User: The target is a Dyadobacter RelE/ParE family toxin: MALYNILLLKTAEIELNESYEWYEKQKVGLGNNFIGAISSCLSSIAGNPYKYSKRYGYELRFAPVLVFPFIIAYRAIKDDRVIHIVSIFHTSRNPKKFFS
The starting nanobody is: EVQLQASGGGLVQPGGSLRLSCAASGIFLLLESTSWYRQAPGKQREVVATINFDGSTKYQDSVEGRFTISRDMAKNTVYLQMNSLKPEDTAVYFCNAKDRINPDVEYWGQGTQVTVSS

The two are predicted to dock like this:
């Protein structure tokens, strides 16, 4: 039973949709595989929000996505038992995108 | 937050067709499955058709071959094409979605009335 609920913030939502569309454009079905990997990573975060250490100050944690070269940046909000998914980004991207 | 809005119901004669739509707001890509349910007066709500994220489908025996569930990922919409309608299909139809990340969470749309009568 997961103790935490996942909330994708707007930036992460947009990034997820864009990445899905990109992978589907490369090969039909590849976007579905990508979403499967994202979903697995999100479920892992929801079950153990503190598995990954905080980085870059304010409570941000980073979980690598299996198989695909992506990272999920998130915060665990303990009092509300909610996890904010801040970004879902490609590993080649500069972390400064969190400020745009 | 996911919100579902069902539409497309109406009055139709036996043998006719209707197409129901279930539009989702929010992140459609993170839904495990979307289903159509129906509830006739005095009866329990029952599942009619399900489409899973991987595209696989399941149908109640009484509608298989007559109803087709499908989706349009670009419009975040799931459809139920209802052909060869019978009076027994008269019910309020509801769409339901199951959250992929939080498995105890389901979302329900408001119902749309389908009436099949001569």
């Amino acid at each position: 039973m997961a103790l935490y609920n996942i909330l994708l913030l707007k930036t992460a939502e947009i990034e997820l949709n864009e990445s899905y569309e990109w992978y589907e454009k490369q090969k039909v079905g590849l976007g579905n595989n990508f979403i499967g990997a994202i979903s697995s990573c999100l479920s892992s975060i929801a079950g153990n929000p503190y598995k990954y250490s905080k980085r870059y100050g304010y409570e941000l944690r980073f979980a690598p996505v299996l198989v695909f070269p992506f990272i999920i940046a998130y915060r665990a909000i303990k009092d509300d038992r909610v996890i904010h998914i801040v970004s879902i980004f490609h590993t080649s991207r500069n972390p400064k995108k969190f400020f745009s | 937050e996911v919100q579902l809005q069902a539409s497309g119901g109406g009055l139709v004669q036996p043998g006719g067709s209707l197409r129901l739509s279930c539009a989702a707001s929010g992140i459609f890509l993170l839904l495990e499955s979307t289903s159509w349910y129906r509830q006739a007066p005095g009866k329990q709500r029952e599942v009619v058709a399900t489409i899973n994220f991987d595209g696989s489908t399941k149908y109640q025996d009484s509608v298989e071959g007559r109803f087709t569930i499908s989706r349009d990922m670009a419009k975040n919409t799931v459809y139920l094409q209802m052909n060869s309608l019978k009076p027994e299909d008269t019910a309020v139809y509801f769409c339901n979605a199951k959250d992929r990340i939080n498995p105890d969470v389901e979302y329900w749309g408001q119902g749309t009335q389908v009436t099949v009568s001569s």
Where do they meet?

Model: The site spans target strand residues N5 to L8 and helical residues E13, L16, N17, Y20, E21, N32, I35, G36, S39, L42 and S43. Nanobody numbering is sequential. All structures and effects here come from computer prediction, not measurement. Each variant is compared with the parent sequence, the best design so far.

User: In the binder's CDR1, I27 rests on target L8 and E13, and L30 on L8 and L16. Do I27V and L30R undermine the fit?

Model: Yes, predicted binding falls, and no reliable pose emerges. Arginine may sit poorly among those leucines, though valine also shortens a contacting side chain.

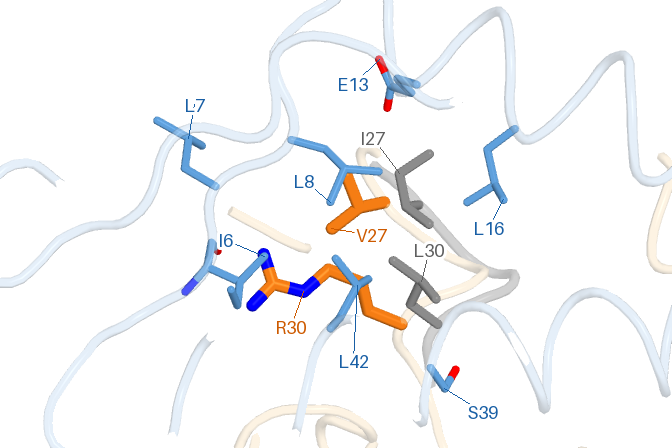
I27V and L30R overlaid on the parent pose, old side chains gray and new orange, with target L8, E13 and L16 in blue. In every panel, a dashed line is a polar contact in that particular model; the text goes by what most predictions agree on, which may be fewer bonds.

User: G26 grazes target E13, beside I27. Does the G26D, I27R variant retain less affinity?

Model: No, it is predicted to hold far more, and becomes the parent sequence. R27 hydrogen-bonds to the target's I6 backbone, and its own backbone bonds to E13. These bonds may outweigh placing D26 near the like-charged E13.

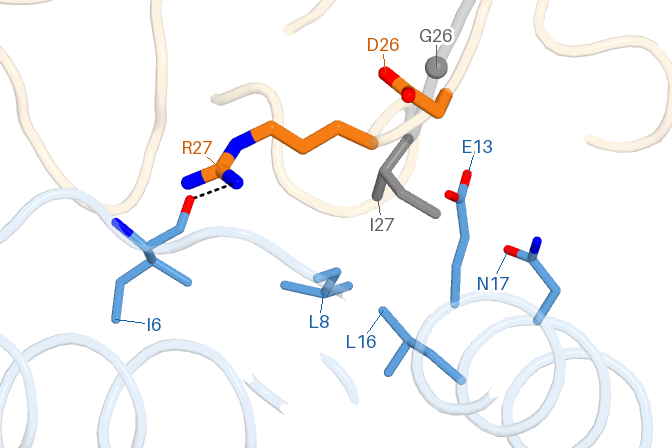
G26D and I27R near target I6, L8 and E13.

User: L29 lies against target L16, N17, Y20 and I35, F53 in CDR2 against N32 and I35, and N102 in CDR3 brushes N5. Would you expect L29G, F53S and N102S to loosen the hold?

Model: Yes, the modelled hold loosens greatly, with no dependable pose. Removing two large hydrophobic side chains probably uncovers target I35.

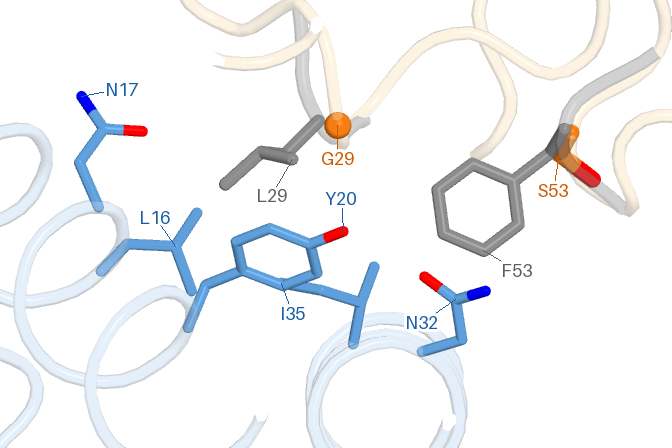
L29G and F53S overlaid on the parent pose near target Y20 and I35.

User: I only want improvements. Does L29K with D54R qualify? L29 has those same contacts, and D54 has no steady one.

Model: It doesn't; predicted binding goes down. K29 hydrogen-bonds to target N17 and R54 finds no partner. Neighboring F53 leaves target N32 and I35, which may explain the loss.

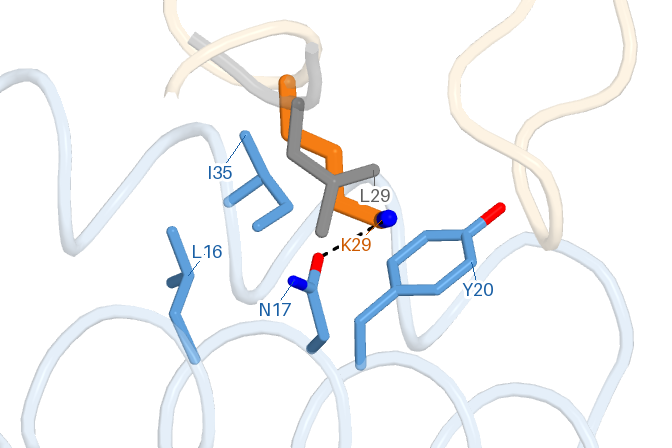
L29K near target N17, Y20 and I35.

User: Determine whether binding rises when L29K comes with D104G, at a position also without steady contact.

Model: Yes, it is predicted to rise, and both are carried forward. K29's tip bonds to target N17 while its hydrocarbon stem lies on Y20 and I35. F53 keeps I35 and R100 bonds to S39, though R27 loses its I6 bond. Lysine's value seems to depend on the accompanying mutation.

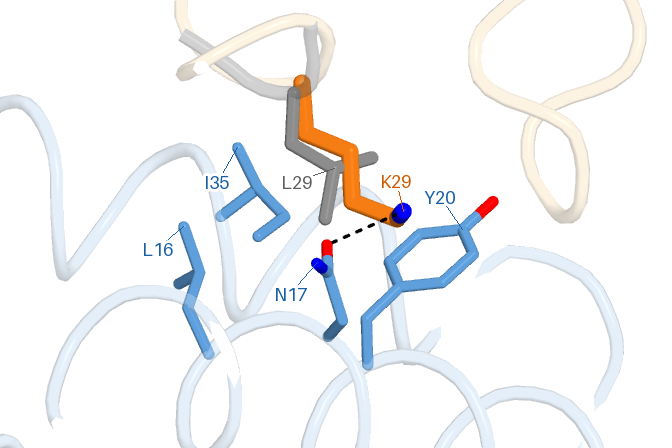
L29K beside target L16, N17, Y20 and I35.

User: Neither D54 nor K98 steadily touches the target. Do D54R and K98E undermine the parent sequence?

Model: Yes, severely, in the prediction. Neither new residue makes contact, so the cause is unclear, but F53 leaves target I35, as in the earlier D54R variant.

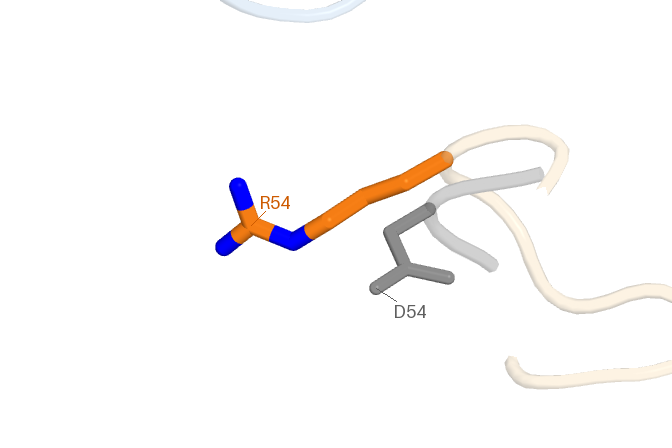
D54R, with no target residue close enough to draw.

User: D26 is near target E13, R27 contacts L8 and E13, and K29 bonds to N17. Does reverting with D26G, R27I and K29L retain less affinity?

Model: Yes, far less is predicted. I27 keeps L8 and L29 packs broadly, but the bonds to target N17 and S39 vanish. Hydrophobic contact seems a poor replacement.

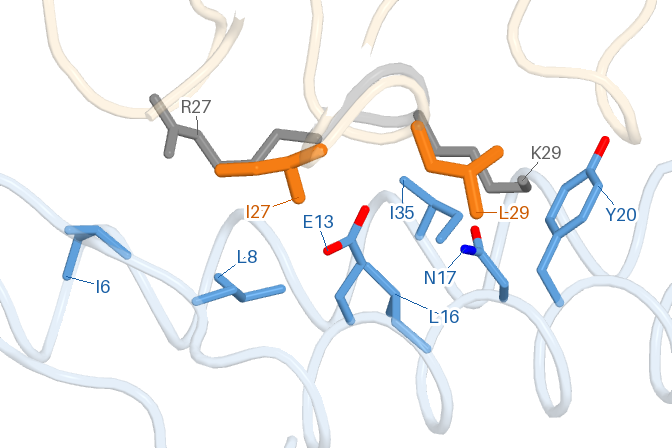
R27I and K29L near target L8, E13 and N17.

User: Would D26R and K29I, replacing the aspartate near target E13 and the lysine bonded to N17, loosen the hold?

Model: Yes, the computed hold is much looser. The pose shifts, R26 only skims E13, and I29 cannot bond to N17. R27 trades its E13 bond for a salt bridge with target E21, apparently not enough to compensate.

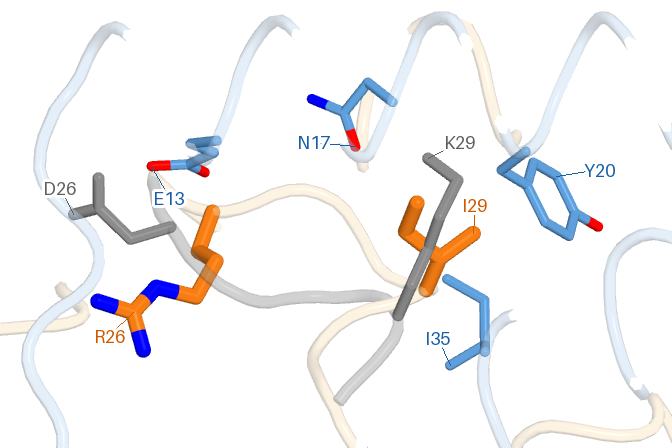
D26R and K29I near target E13, N17 and Y20.

User: I101 sits on target I6 and L42, and N102 touches N5 and bonds to the I6 backbone. Do R27Y, I101L and N102V, which also replace the arginine on L8, qualify as an improvement?

Model: They don't; predicted binding drops sharply and the pose is uncertain. Valine lacks the amide that suits a strand's backbone, one possible cause among three.

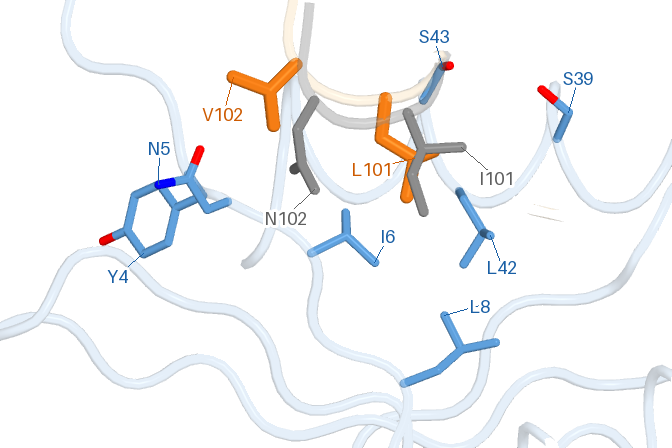
I101L and N102V overlaid on the parent pose near target N5, I6 and L42.

User: D26 neighbors target E13, L30 touches L8, L16 and S39, and F53 covers I35 and G36. Does binding rise after D26S, L30I and F53A?

Model: No, it falls steeply in the model. The pose moves, S26 scarcely reaches E13, and I30 and A53 lack steady contact, suggesting lost hydrophobic anchors.

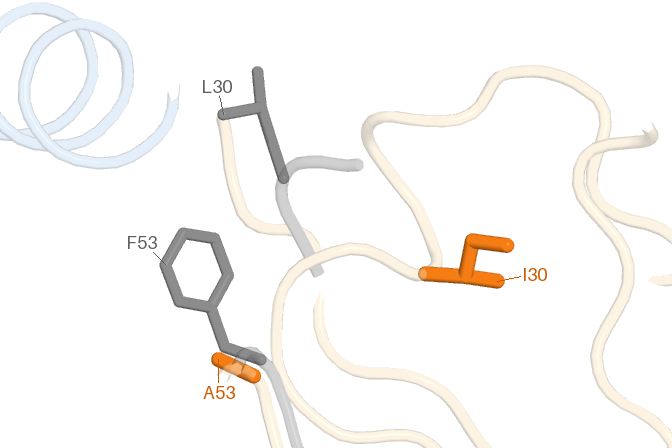
L30I and F53A, with the old binder overlaid on the new pose and no target residue close enough to draw.

User: Do K29L, F53W and I101L undermine the parent's contacts with target N17, I35 and I6, respectively?

Model: Yes, predicted binding suffers greatly. L101 keeps I6 and L42, but L29 loses the N17 bond and W53 merely grazes N32. Tryptophan may be too bulky to settle on I35.

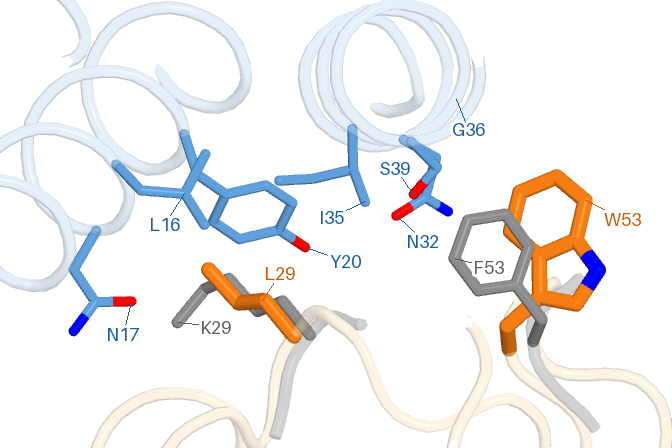
K29L and F53W near target N17, N32 and I35.

User: R27 and K29 bond to target E13 and N17. Does the R27K, K29N variant retain less affinity?

Model: Yes, much less is expected, and no trustworthy pose appears. Polarity alone seems insufficient: lysine lacks arginine's multiple donor nitrogens, and asparagine lacks lysine's reach.

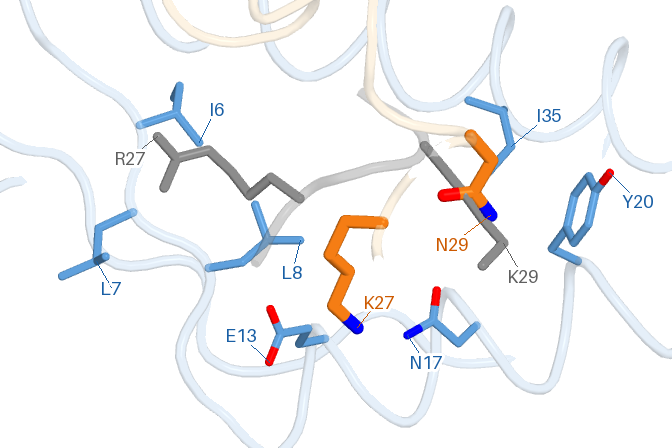
R27K and K29N near target L8, E13 and N17.

User: Would R27I and K29L at those same contacts loosen the hold if D26 stays?

Model: Yes, the predicted hold weakens greatly. I27 hardly reaches target E13, and L29 packs without bonding to N17. The earlier reversion's loss therefore does not require D26G.

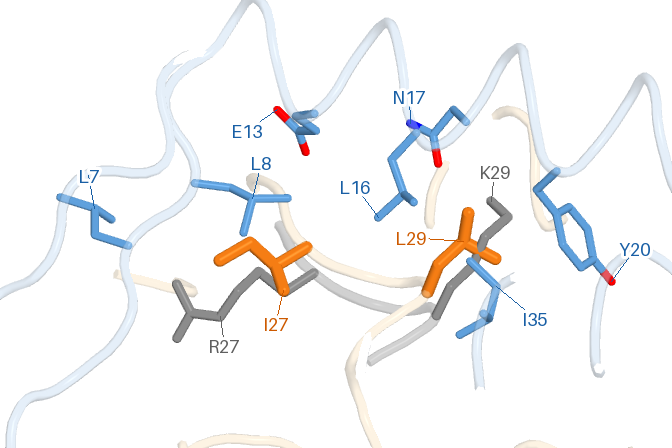
R27I and K29L beside target E13, L16 and N17.

User: R100 bonds to target S39, and N102 to the I6 backbone. Do R100Y and N102V make the cut?

Model: They don't; computed binding plunges, without a credible pose. Losing both CDR3 hydrogen bonds is a plausible cause.

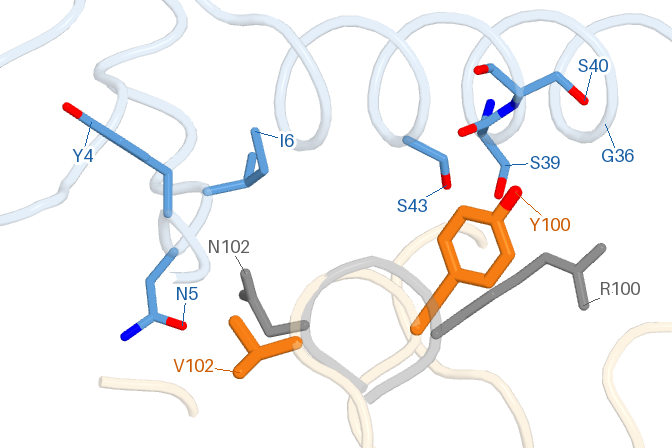
R100Y and N102V overlaid on the parent pose near target I6 and S39.

User: K58 has no steady contact. Does binding rise if K58N joins R27I and K29L, at the positions bonded to target E13 and N17?

Model: No, it is predicted to fall far, and the pose is unresolved. The pair already fares badly, so this says little about K58N.

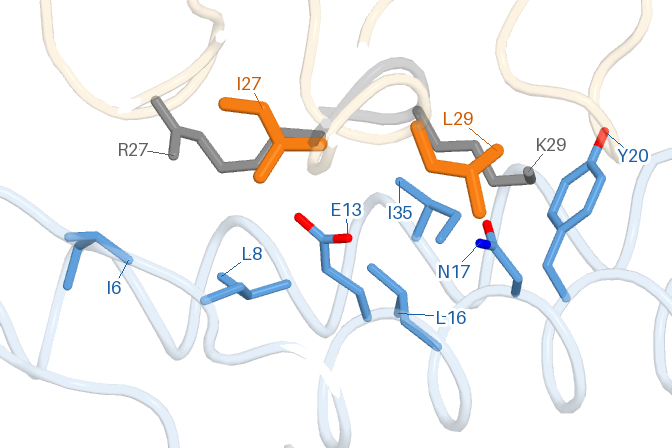
R27I and K29L near target E13, N17 and Y20.

User: F53 covers target I35, while R100 and N102 bond to S39 and I6. Do F53W, R100Q and N102H undermine that arrangement?

Model: Yes, modelled binding is far weaker, with no convincing pose. Glutamine and histidine can hydrogen-bond, so geometry may matter, though W53 could also be responsible.

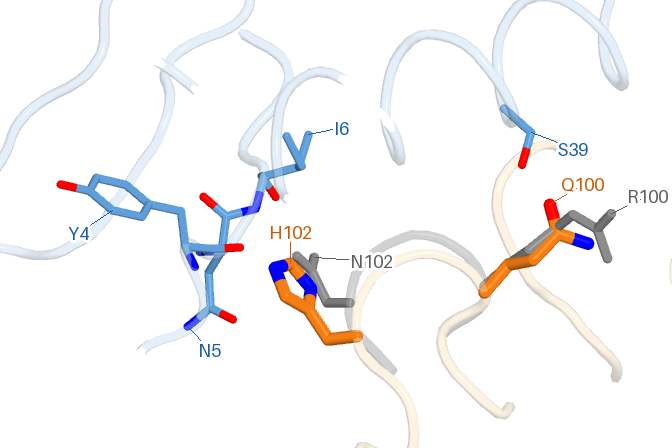
R100Q and N102H overlaid on the parent pose near target I6 and S39.

User: R27 lies on target L8, and N102 on N5 and I6. Does the R27G, N102E variant retain less affinity?

Model: Yes, far less by prediction, and its placement is uncertain. Glycine removes the arm on L8, and glutamate cannot donate a hydrogen bond to the strand.

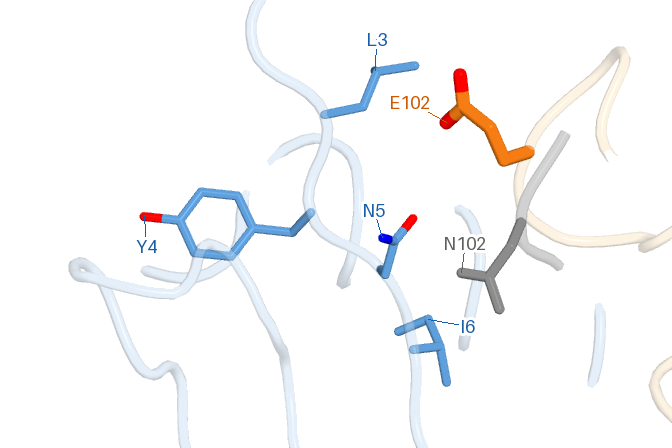
N102E overlaid on the parent pose near target N5 and I6.

User: I101 contacts target I6 and L42, while T34 and P103 have no steady partner. Would T34V, I101V and P103K loosen the hold?

Model: No, the predicted hold tightens, making this the parent sequence. V101 nestles against target I6, S39 and L42, R27 regains its I6 bond, and D26 packs on E13. V34 and K103 make no steady contact. The loops may seat better, but no single mutation can be credited.

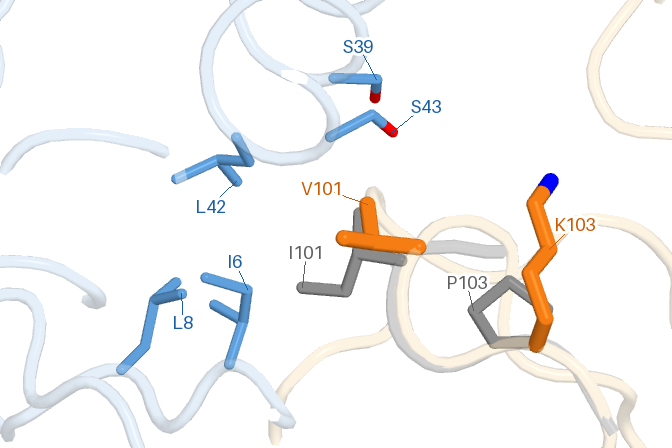
I101V and P103K near target I6, S39 and L42.

User: R27 now bonds to target I6 and E13, and K29 to N17. Do R27I and K29L qualify as an improvement here?

Model: They don't; predicted binding goes far down. I27 packs on E13 and L29 on N17, Y20 and I35, but all three bonds disappear, probably explaining the drop.

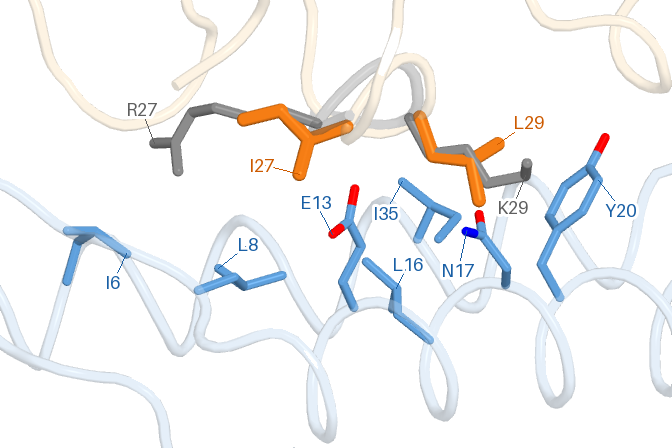
R27I and K29L near target I6, E13 and N17.

User: Which design is best overall, and what does this target want?

Model: The best carries G26D, I27R, L29K, T34V, I101V, P103K and D104G, with a confident modelled interface and far better predicted binding than the start: EVQLQASGGGLVQPGGSLRLSCAASDRFKLLESVSWYRQAPGKQREVVATINFDGSTKYQDSVEGRFTISRDMAKNTVYLQMNSLKPEDTAVYFCNAKDRVNKGVEYWGQGTQVTVSS

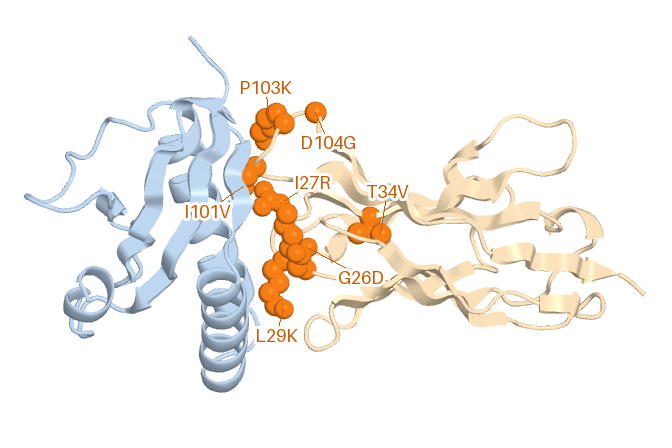
The final complex, target pale blue and binder pale orange, with side chains changed from the start as orange spheres.

The predictions favor hydrogen bonds around a hydrophobic center. They favor binder R27 and N102 bonding to the target's I6 backbone, and a long lysine at 29 reaching N17 across Y20 and I35. L30 covers target L8, L16 and L42, and a compact valine at 101 fits I6, S39 and L42. R100 rests on target S39, D26 on E13, and framework M73 on Y20.

They disfavor returning 27 and 29 together to hydrophobic residues, and every variant that replaces L30, F53, R100 or N102 or adds D54R. Because mutations always come in groups, these single-position preferences remain inferences.